Substitutions in a nanobody against RsfS

The target was ribosomal silencing factor RsfS from a Chloroflexota bacterium.

Target sequence: MSLNQEKIRNTDEEFKRANSLTDILADKQVADILLLDLRALQTFADFFIIGTVDNIRQAKTVVDLISKQKKELGASLIKQDGGPESDWILLDVSGVVIHLFNKETREYYDLESLWSSAKTILRIH

Starting nanobody, numbered sequentially along the chain: QVQLQESGGGLVQPGGSLRLSCAASGSISDFVYGGWYRQVPGKERELVATITPFDMTYFADSARGRFTISRGNAKNTVYLQMNNLKPEDTAVYYCWSRFPRPTKVDTWGQGTQVTVSS

Folding the sequences together gives this model.
């Protein structure tokens, strides 16, 4: 197996992880889910997922579920942070960066426009 | 319109330290992402470090363990602390930032030269 095939498999692993995370968010009723491909931008992350939650409790439930599935997601590291009162949670699942906002905070920051050069893979309303 | 100004570069011996600063002006809001790239003449720009809205940090392999990135107490300020510098770190260092408002464009400064030589 060549080094090139290892690189391809690693890229495929991140893509599979991103799709699995999108499914988890959808299953937990996260709204307006956007999956962005950043791989062509040669930056710090492979994918962004942006979603809207109704409240802190829903957000924490999603984060807890993702943490419990770390092994199934093939993630070696999960990092979490967020602003005061958790209106905005940032989660990094081994190169897939997830932004969970309440609706008002999402509209203010308009994070998706900051990465408008990224390829949109899918959107779930 | 946002303007970025890098400072803190200079000449340093191998093993030395430098602290680079980036200050942004012309934005009402604070930056959401910030970071540093570097470029050696004739080569492509290389990502060095990134800082996220809540100060999660990322580093290139060549910088990990030697560099730290931080958000300054002053609004729109980003620092790159570079320790144990090596000749391979010689480059022009550019900061970058992304702002939700009033601008949504990726913005670069003029750069600051870092030279590591005995």
């Amino acid at each position: 197996m060549s080094l090139n095939q290892e690189k391809i498999r690693n890229t495929d692993e991140e893509f599979k992880r991103a799709n699995s995370l999108t499914d988890i968010l959808a299953d937990k009723q996260v709204a307006d889910i956007l999956l962005l491909d950043l791989r062509a931008l040669q930056t710090f992350a492979d994918f962004f997922i942006i979603g809207t939650v109704d409240n802190i409790r829903q957000a924490k439930t999603v984060v807890d579920l993702i943490s419990k599935q770390k092994k199934e997601l093939g993630a070696s590291l999960i990092k979490q942070d967020g602003g005061p009162e958790s209106d905005w949670i940032l989660l990094d699942v081994s190169g897939v960066v997830i932004h969970l906002f309440n609706k008002e905070t999402r509209e203010y920051y308009d994070l998706e426009s900051l990465w408008s050069s990224a390829k949109t893979i899918l959107r779930i309303h | 319109q946002v303007q970025l100004q890098e400072s803190g570069g200079g000449l340093v011996q191998p093993g030395g330290s430098l602290r680079l600063s980036c200050a942004a002006s012309g934005s009402i809001s604070d930056f959401v992402y910030g970071g540093w790239y570097r470029q050696v003449p004739g080569k492509e720009r290389e990502l060095v470090a990134t800082i996220t809205p809540f100060d999660m940090t990322y580093f290139a392999d060549s910088a990990r363990g030697r560099f730290t990135i931080s958000r300054g107490n002053a609004k729109n300020t980003v620092y790159l602390q570079m320790n144990n510098l090596k000749p391979e770190d010689t480059a022009v260092y550019y900061c970058w930032s992304r702002f939700p408002r009033p601008t949504k464009v990726d913005t670069w400064g003029q750069g600051t030269q870092v030279t590591v030589s005995s």

All structures and binding effects described here were predicted by computation, and none was measured in an experiment.

1. The first trial changed T to V at position 52, in the binder's CDR2, and computed binding went up. The threonine had only grazed target L90, whereas the valine rested against target F44. Replacing a hydroxyl with a methyl probably suited these nonpolar neighbours, although other contacts shifted too, with binder V32 and Y33 both reaching target L114. This design became the baseline, the best so far and the one on which further substitutions were made.

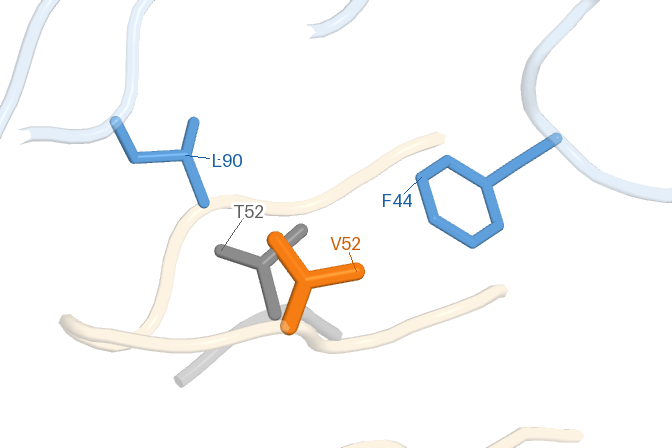
T to V at position 52 near target F44 and L90, with the old side chain gray, the new one orange and target residues blue. The close-ups each come from a single predicted structure, whose polar contacts are dashed; the discussion ignores those that don't recur across predictions.

2. With Y to F at position 33, in CDR1, the nanobody was predicted to bind far more weakly. The tyrosine had sat among target F44, F48, L114 and W115 and made a hydrogen bond to target H99. Phenylalanine lacks the hydroxyl for that bond, which may have mattered in this baseline, but the variant could not be placed reliably on the target, so the explanation remained tentative. The substitution was dropped.

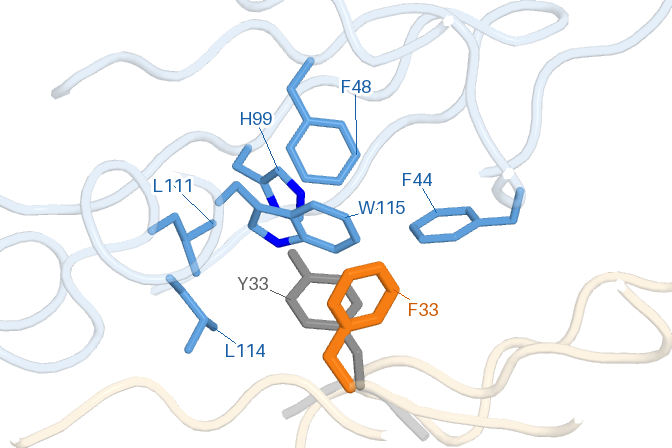
Y to F at position 33, laid onto the earlier design's pose, with target F44, F48, H99, L111, L114 and W115.

3. Changing R to Y at position 98, in CDR3, left computed binding about the same. The arginine had hydrogen-bonded to the backbone of target L114 and leaned on L114 and W115. The tyrosine bonded to the backbone of target Y109 instead and lay against L111 and L114. One set of contacts apparently made up for the other, and the baseline stayed as it was.

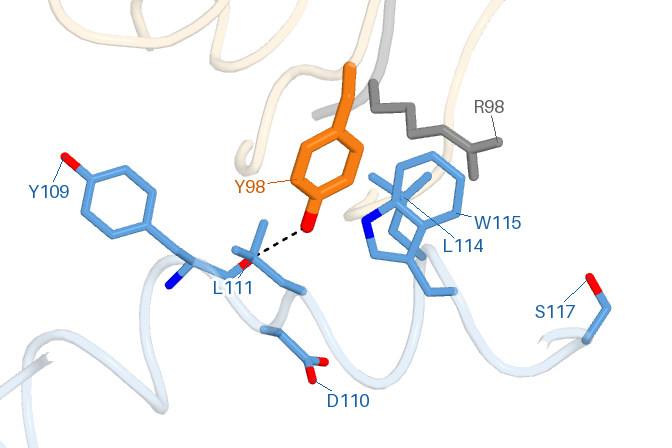
R to Y at position 98, with target residues including Y109, L111, L114 and W115.

4. The substitution of Y to F at position 58, in CDR2, was expected to hurt binding. Both rings contacted target F44 and D92, but only tyrosine could donate a hydrogen bond to D92. The phenylalanine added a contact with target V97, which seemed not to cover the loss in this baseline. The tyrosine was retained.

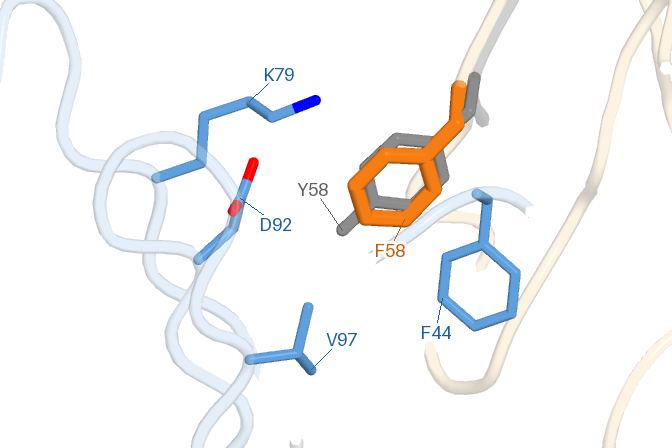
Y to F at position 58, beside target F44, K79, D92 and V97.

5. This trial combined D to P at position 30 and Y to F at position 33, both in CDR1, with R to Y at position 98 in CDR3. The design was predicted to bind more tightly. Position 30 had no persistent contact with the target before or after. Binder F33 gave up target H99 and F48, kept F44, L114 and W115, and gained W88 and L111, a hydrophobic setting suited to a plain aromatic ring. Binder Y98 again bonded to the backbone of target Y109. Alone, F33 had sharply lowered computed binding and Y98 had been neutral, so their effects evidently depended on context. Proline may have stiffened CDR1, but no single substitution could be credited. All three entered the baseline.

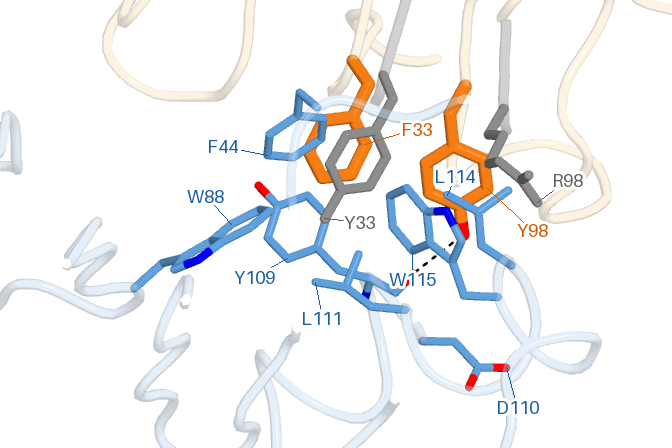
Y to F at position 33 and R to Y at position 98, with target residues including F44, W88, Y109, L111, L114 and W115.

6. After D to K at position 55, in CDR2, predicted binding was essentially unchanged. The aspartate had made no lasting contact, while the lysine and neighbouring binder M56 each formed a backbone hydrogen bond to target D81. Those bonds and the reversal of charge beside an acidic residue looked favorable, so the contacts did not explain the lack of gain. The lysine was not kept.

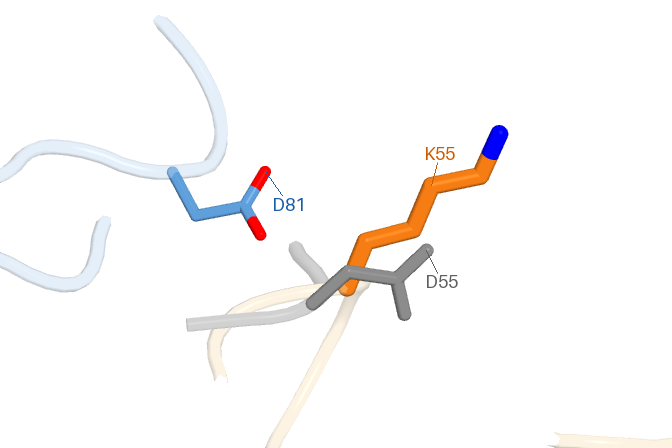
D to K at position 55, next to target D81.

7. Next came Y to G at position 98, in CDR3, and computed binding went down. Without a side chain, this position lost its hydrogen bond to the backbone of target Y109 and scarcely reached L114. New contacts elsewhere, including hydrogen bonds to target Q42 and T43, did not appear to compensate. Arginine and tyrosine had both been long enough to bond to the target backbone, which suggested that reach mattered here. Y98 stayed.

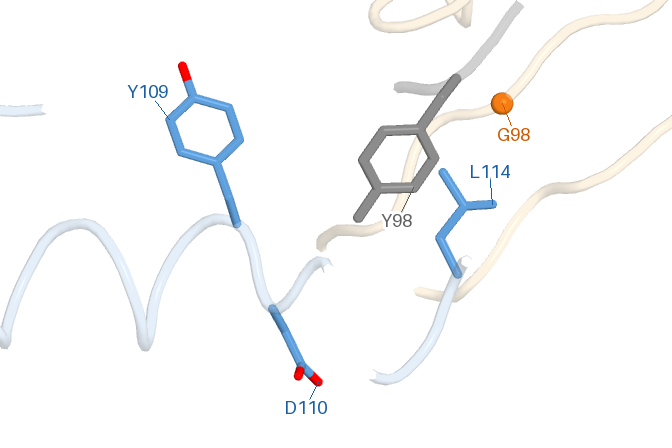
Y to G at position 98, with target Y109, D110 and L114.

8. Three substitutions were made together: F to I at position 33 in CDR1, and R to N at position 101 and D to L at position 106 in CDR3. The result was expected to be a much weaker binder. Where F33 had nestled among five hydrophobic target residues, isoleucine only brushed L111 and L114. Binder N101 nearly lost touch with target Y108, while L106 preserved the contact with target L114. Loss of the aromatic ring was a plausible cause, though this trial did not isolate it. None of the three was carried forward.

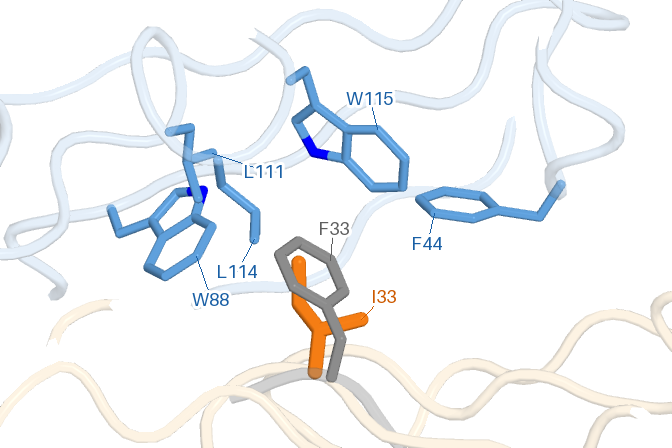
F to I at position 33, among target F44, W88, L111, L114 and W115.

9. The variant with K to E at position 104, in CDR3, was predicted to bind more weakly. The lysine had hydrogen-bonded to the backbone of target E107 and lain against D110. Glutamate lost that bond and put a negative charge close to target D110, so repulsion probably contributed. The baseline kept its lysine.

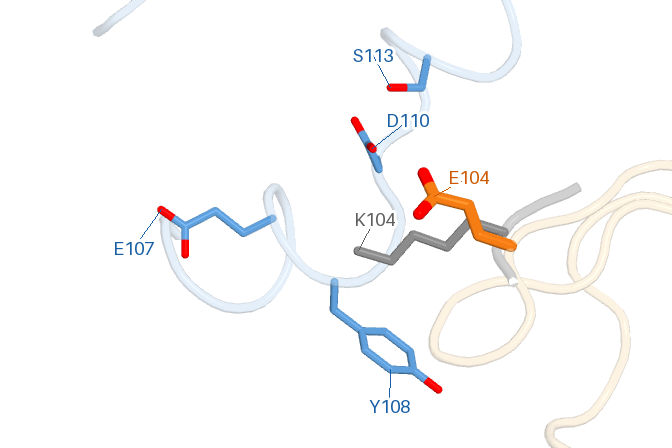
K to E at position 104, with target E107, Y108, D110 and S113.

10. The substitution of Y to F at position 58 was tried again, now on the baseline from trial 5, and computed binding hardly moved. As in trial 4, the ring stayed against target F44 and D92, lost the hydrogen bond and picked up V97. These contacts did not explain the different outcomes, and the value of the hydroxyl seemed to depend on the rest of the binder. Y58 remained.

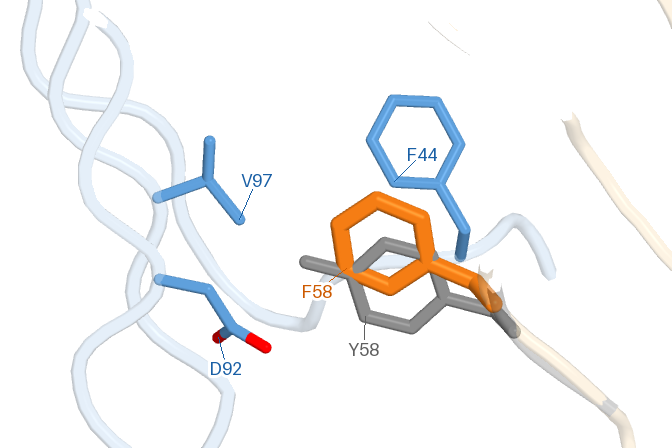
Y to F at position 58, beside target F44, D92 and V97.

11. Changing Y to D at position 58 sent computed binding sharply down. The aspartate lost the contacts with target F44 and D92 and only skimmed K79. Since phenylalanine had been tolerated in the same baseline, the likely problem was removal of the ring, perhaps made worse by a negative charge in the vicinity of target D92. The variant was set aside.

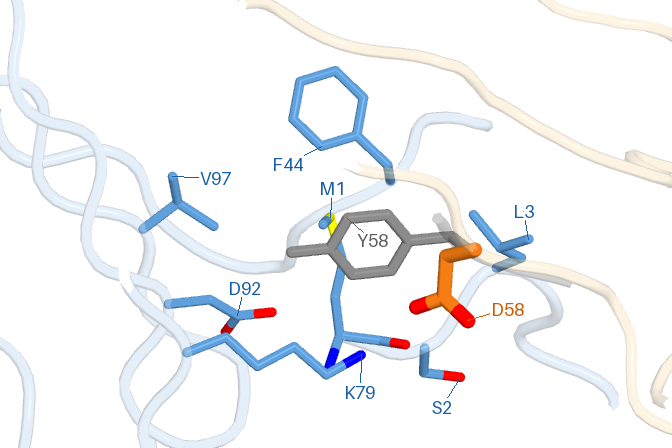
Y to D at position 58, with target residues including F44, K79, D92 and V97.

12. This trial joined V to W at position 52 and M to I at position 56, in CDR2, with Y to I at position 98, in CDR3. The design was predicted to bind far more weakly. In the baseline, V52 had touched target F44 and L90, M56 had lain along target K79 and L90, and Y98 had bonded to the target backbone. No dependable model of the new complex emerged. Tryptophan may have been too bulky, and isoleucine could not supply the tyrosine's hydrogen bond, but the effects could not be separated. All three were discarded.

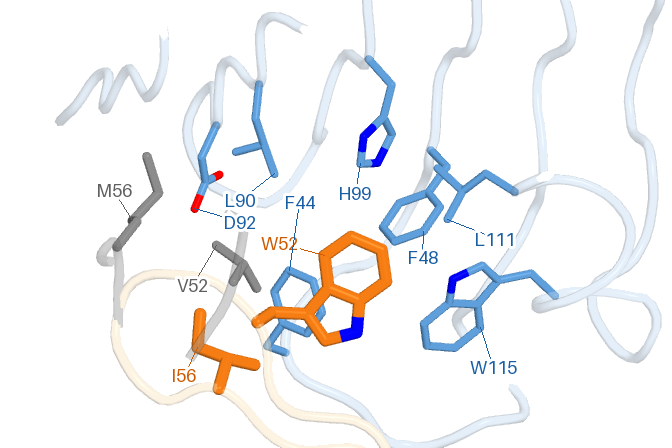
V to W at position 52 and M to I at position 56, with target residues including F44, L90 and D92.

13. With W to Y at position 96, at the start of CDR3, the nanobody was expected to be a weaker binder. Neither residue made much contact: tryptophan grazed target W115, and tyrosine grazed L114. Elsewhere, binder Y37 lost a contact with target Q42, while binder K104 gained a salt bridge to target D110. The contacts gave no clear explanation, though the larger ring may have supported the binder's own structure. W96 was retained.

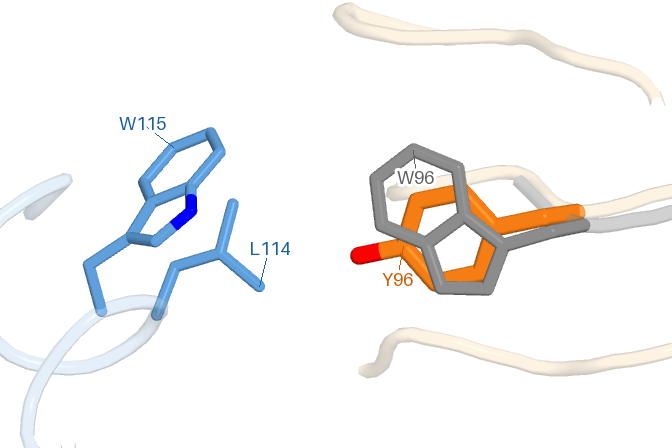
W to Y at position 96, near target L114 and W115.

14. Substituting R to V at position 101, in CDR3, was expected neither to help nor to hurt. Both side chains rested on target Y108, and binder K104 gained a hydrogen bond to that residue's backbone. The position seemed to offer a nonpolar contact for which a positive charge was unnecessary. The baseline was left unchanged.

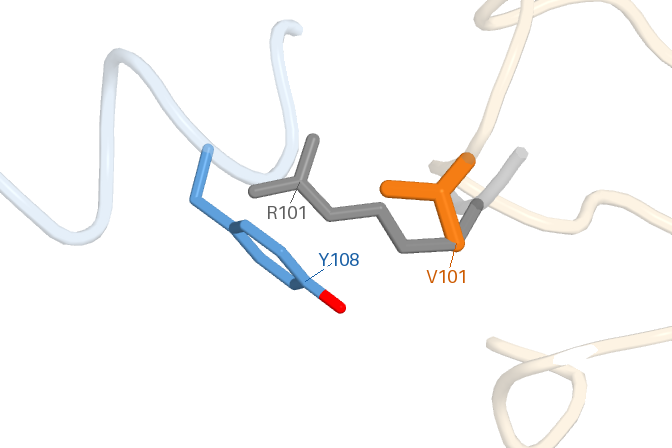
R to V at position 101, beside target Y108.

15. With D to G at position 55, in CDR2, computed binding went up. Unlike the aspartate, the glycine made a backbone hydrogen bond to target D81. Binder M56 did likewise, while leaving target L90, and binder V52 also came against D81. Lysine had produced similar bonds with no predicted gain, so neither those bonds nor removal of the acid seemed sufficient. Glycine's flexibility may have let the loop make them with less strain. This design became the baseline.

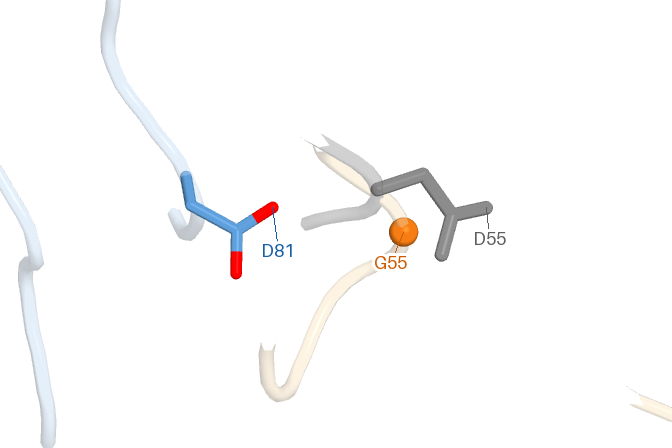
D to G at position 55, next to target D81.

16. The substitution of M to K at position 56, in CDR2, was expected to hurt binding badly. Methionine had lain against target K79 and D81, with a backbone hydrogen bond to the latter. Lysine still touched K79, bringing two positive charges together, and both it and binder F54 lost their backbone bonds to target D81. Repulsion probably unsettled this stretch of the loop. M56 stayed.

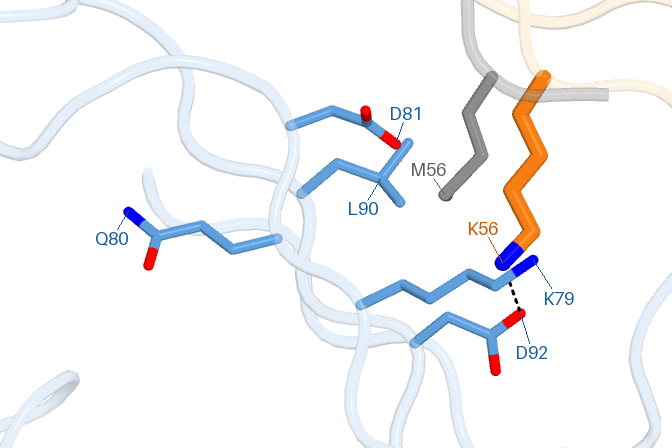
M to K at position 56, with target K79, Q80, D81, L90 and D92.

17. Changing G to N at position 55 gave a design predicted to bind more weakly. Asparagine kept the backbone hydrogen bond to target D81, and binder M56 gained contacts with target Q80 and L90. However, binder V52 parted from D81, and framework L47 lost its backbone bond to target Q42. Together with the aspartate and lysine results, this suggested that the loop fitted best with no side chain here. Glycine was kept.

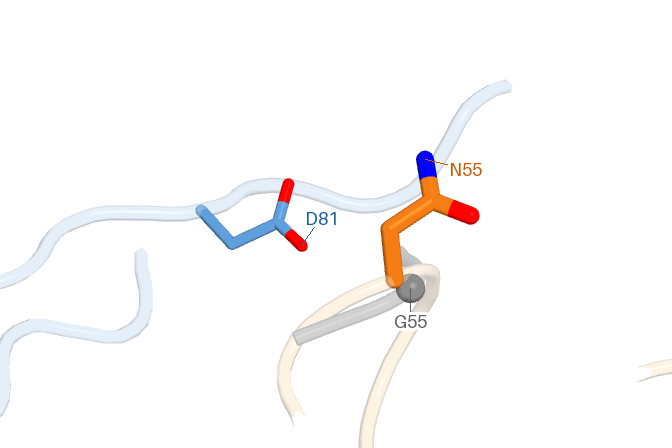
G to N at position 55, next to target D81.

The best design overall was that of trial 15, predicted to bind far more tightly than the starting nanobody, with a confidently modelled interface. It carried D to P at position 30, Y to F at position 33, T to V at position 52, D to G at position 55 and R to Y at position 98.

Final sequence: QVQLQESGGGLVQPGGSLRLSCAASGSISPFVFGGWYRQVPGKERELVATIVPFGMTYFADSARGRFTISRGNAKNTVYLQMNNLKPEDTAVYYCWSYFPRPTKVDTWGQGTQVTVSS

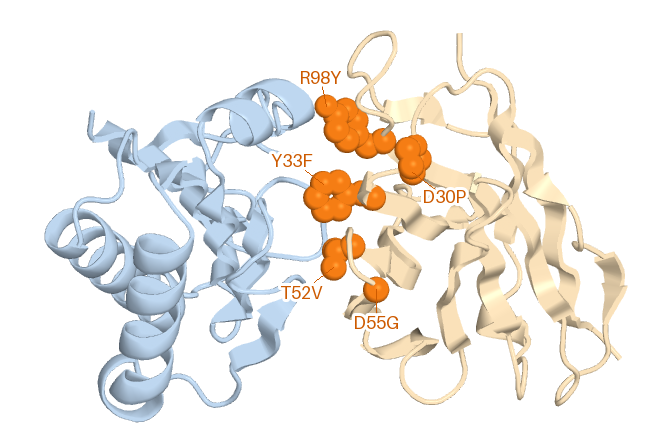
The whole final complex, with the target pale blue, the binder pale orange and side chains that differ from the start as orange spheres.

The predictions favored a binder that covered the target's hydrophobic surface around F44, W88, L90, L111, L114 and W115. That meant an aromatic ring at binder position 33, where phenylalanine was favored only in the company of P30 and Y98, and a compact nonpolar residue at 52. It also meant an aromatic ring at 58, whose hydrogen bond to target D92 seemed to matter in only one of two baselines.

Around that core, the predictions favored glycine at binder position 55 and an uncharged methionine at 56, with the CDR2 backbone bonded to target D81. In CDR3 they preferred tryptophan at 96, a long hydrogen-bonding side chain at 98 and lysine at 104, while 101 accepted arginine or valine. They disfavored stripping away the large side chains at 58 or 98, and placing like charges together, whether a positive one beside target K79 or a negative one beside target D110.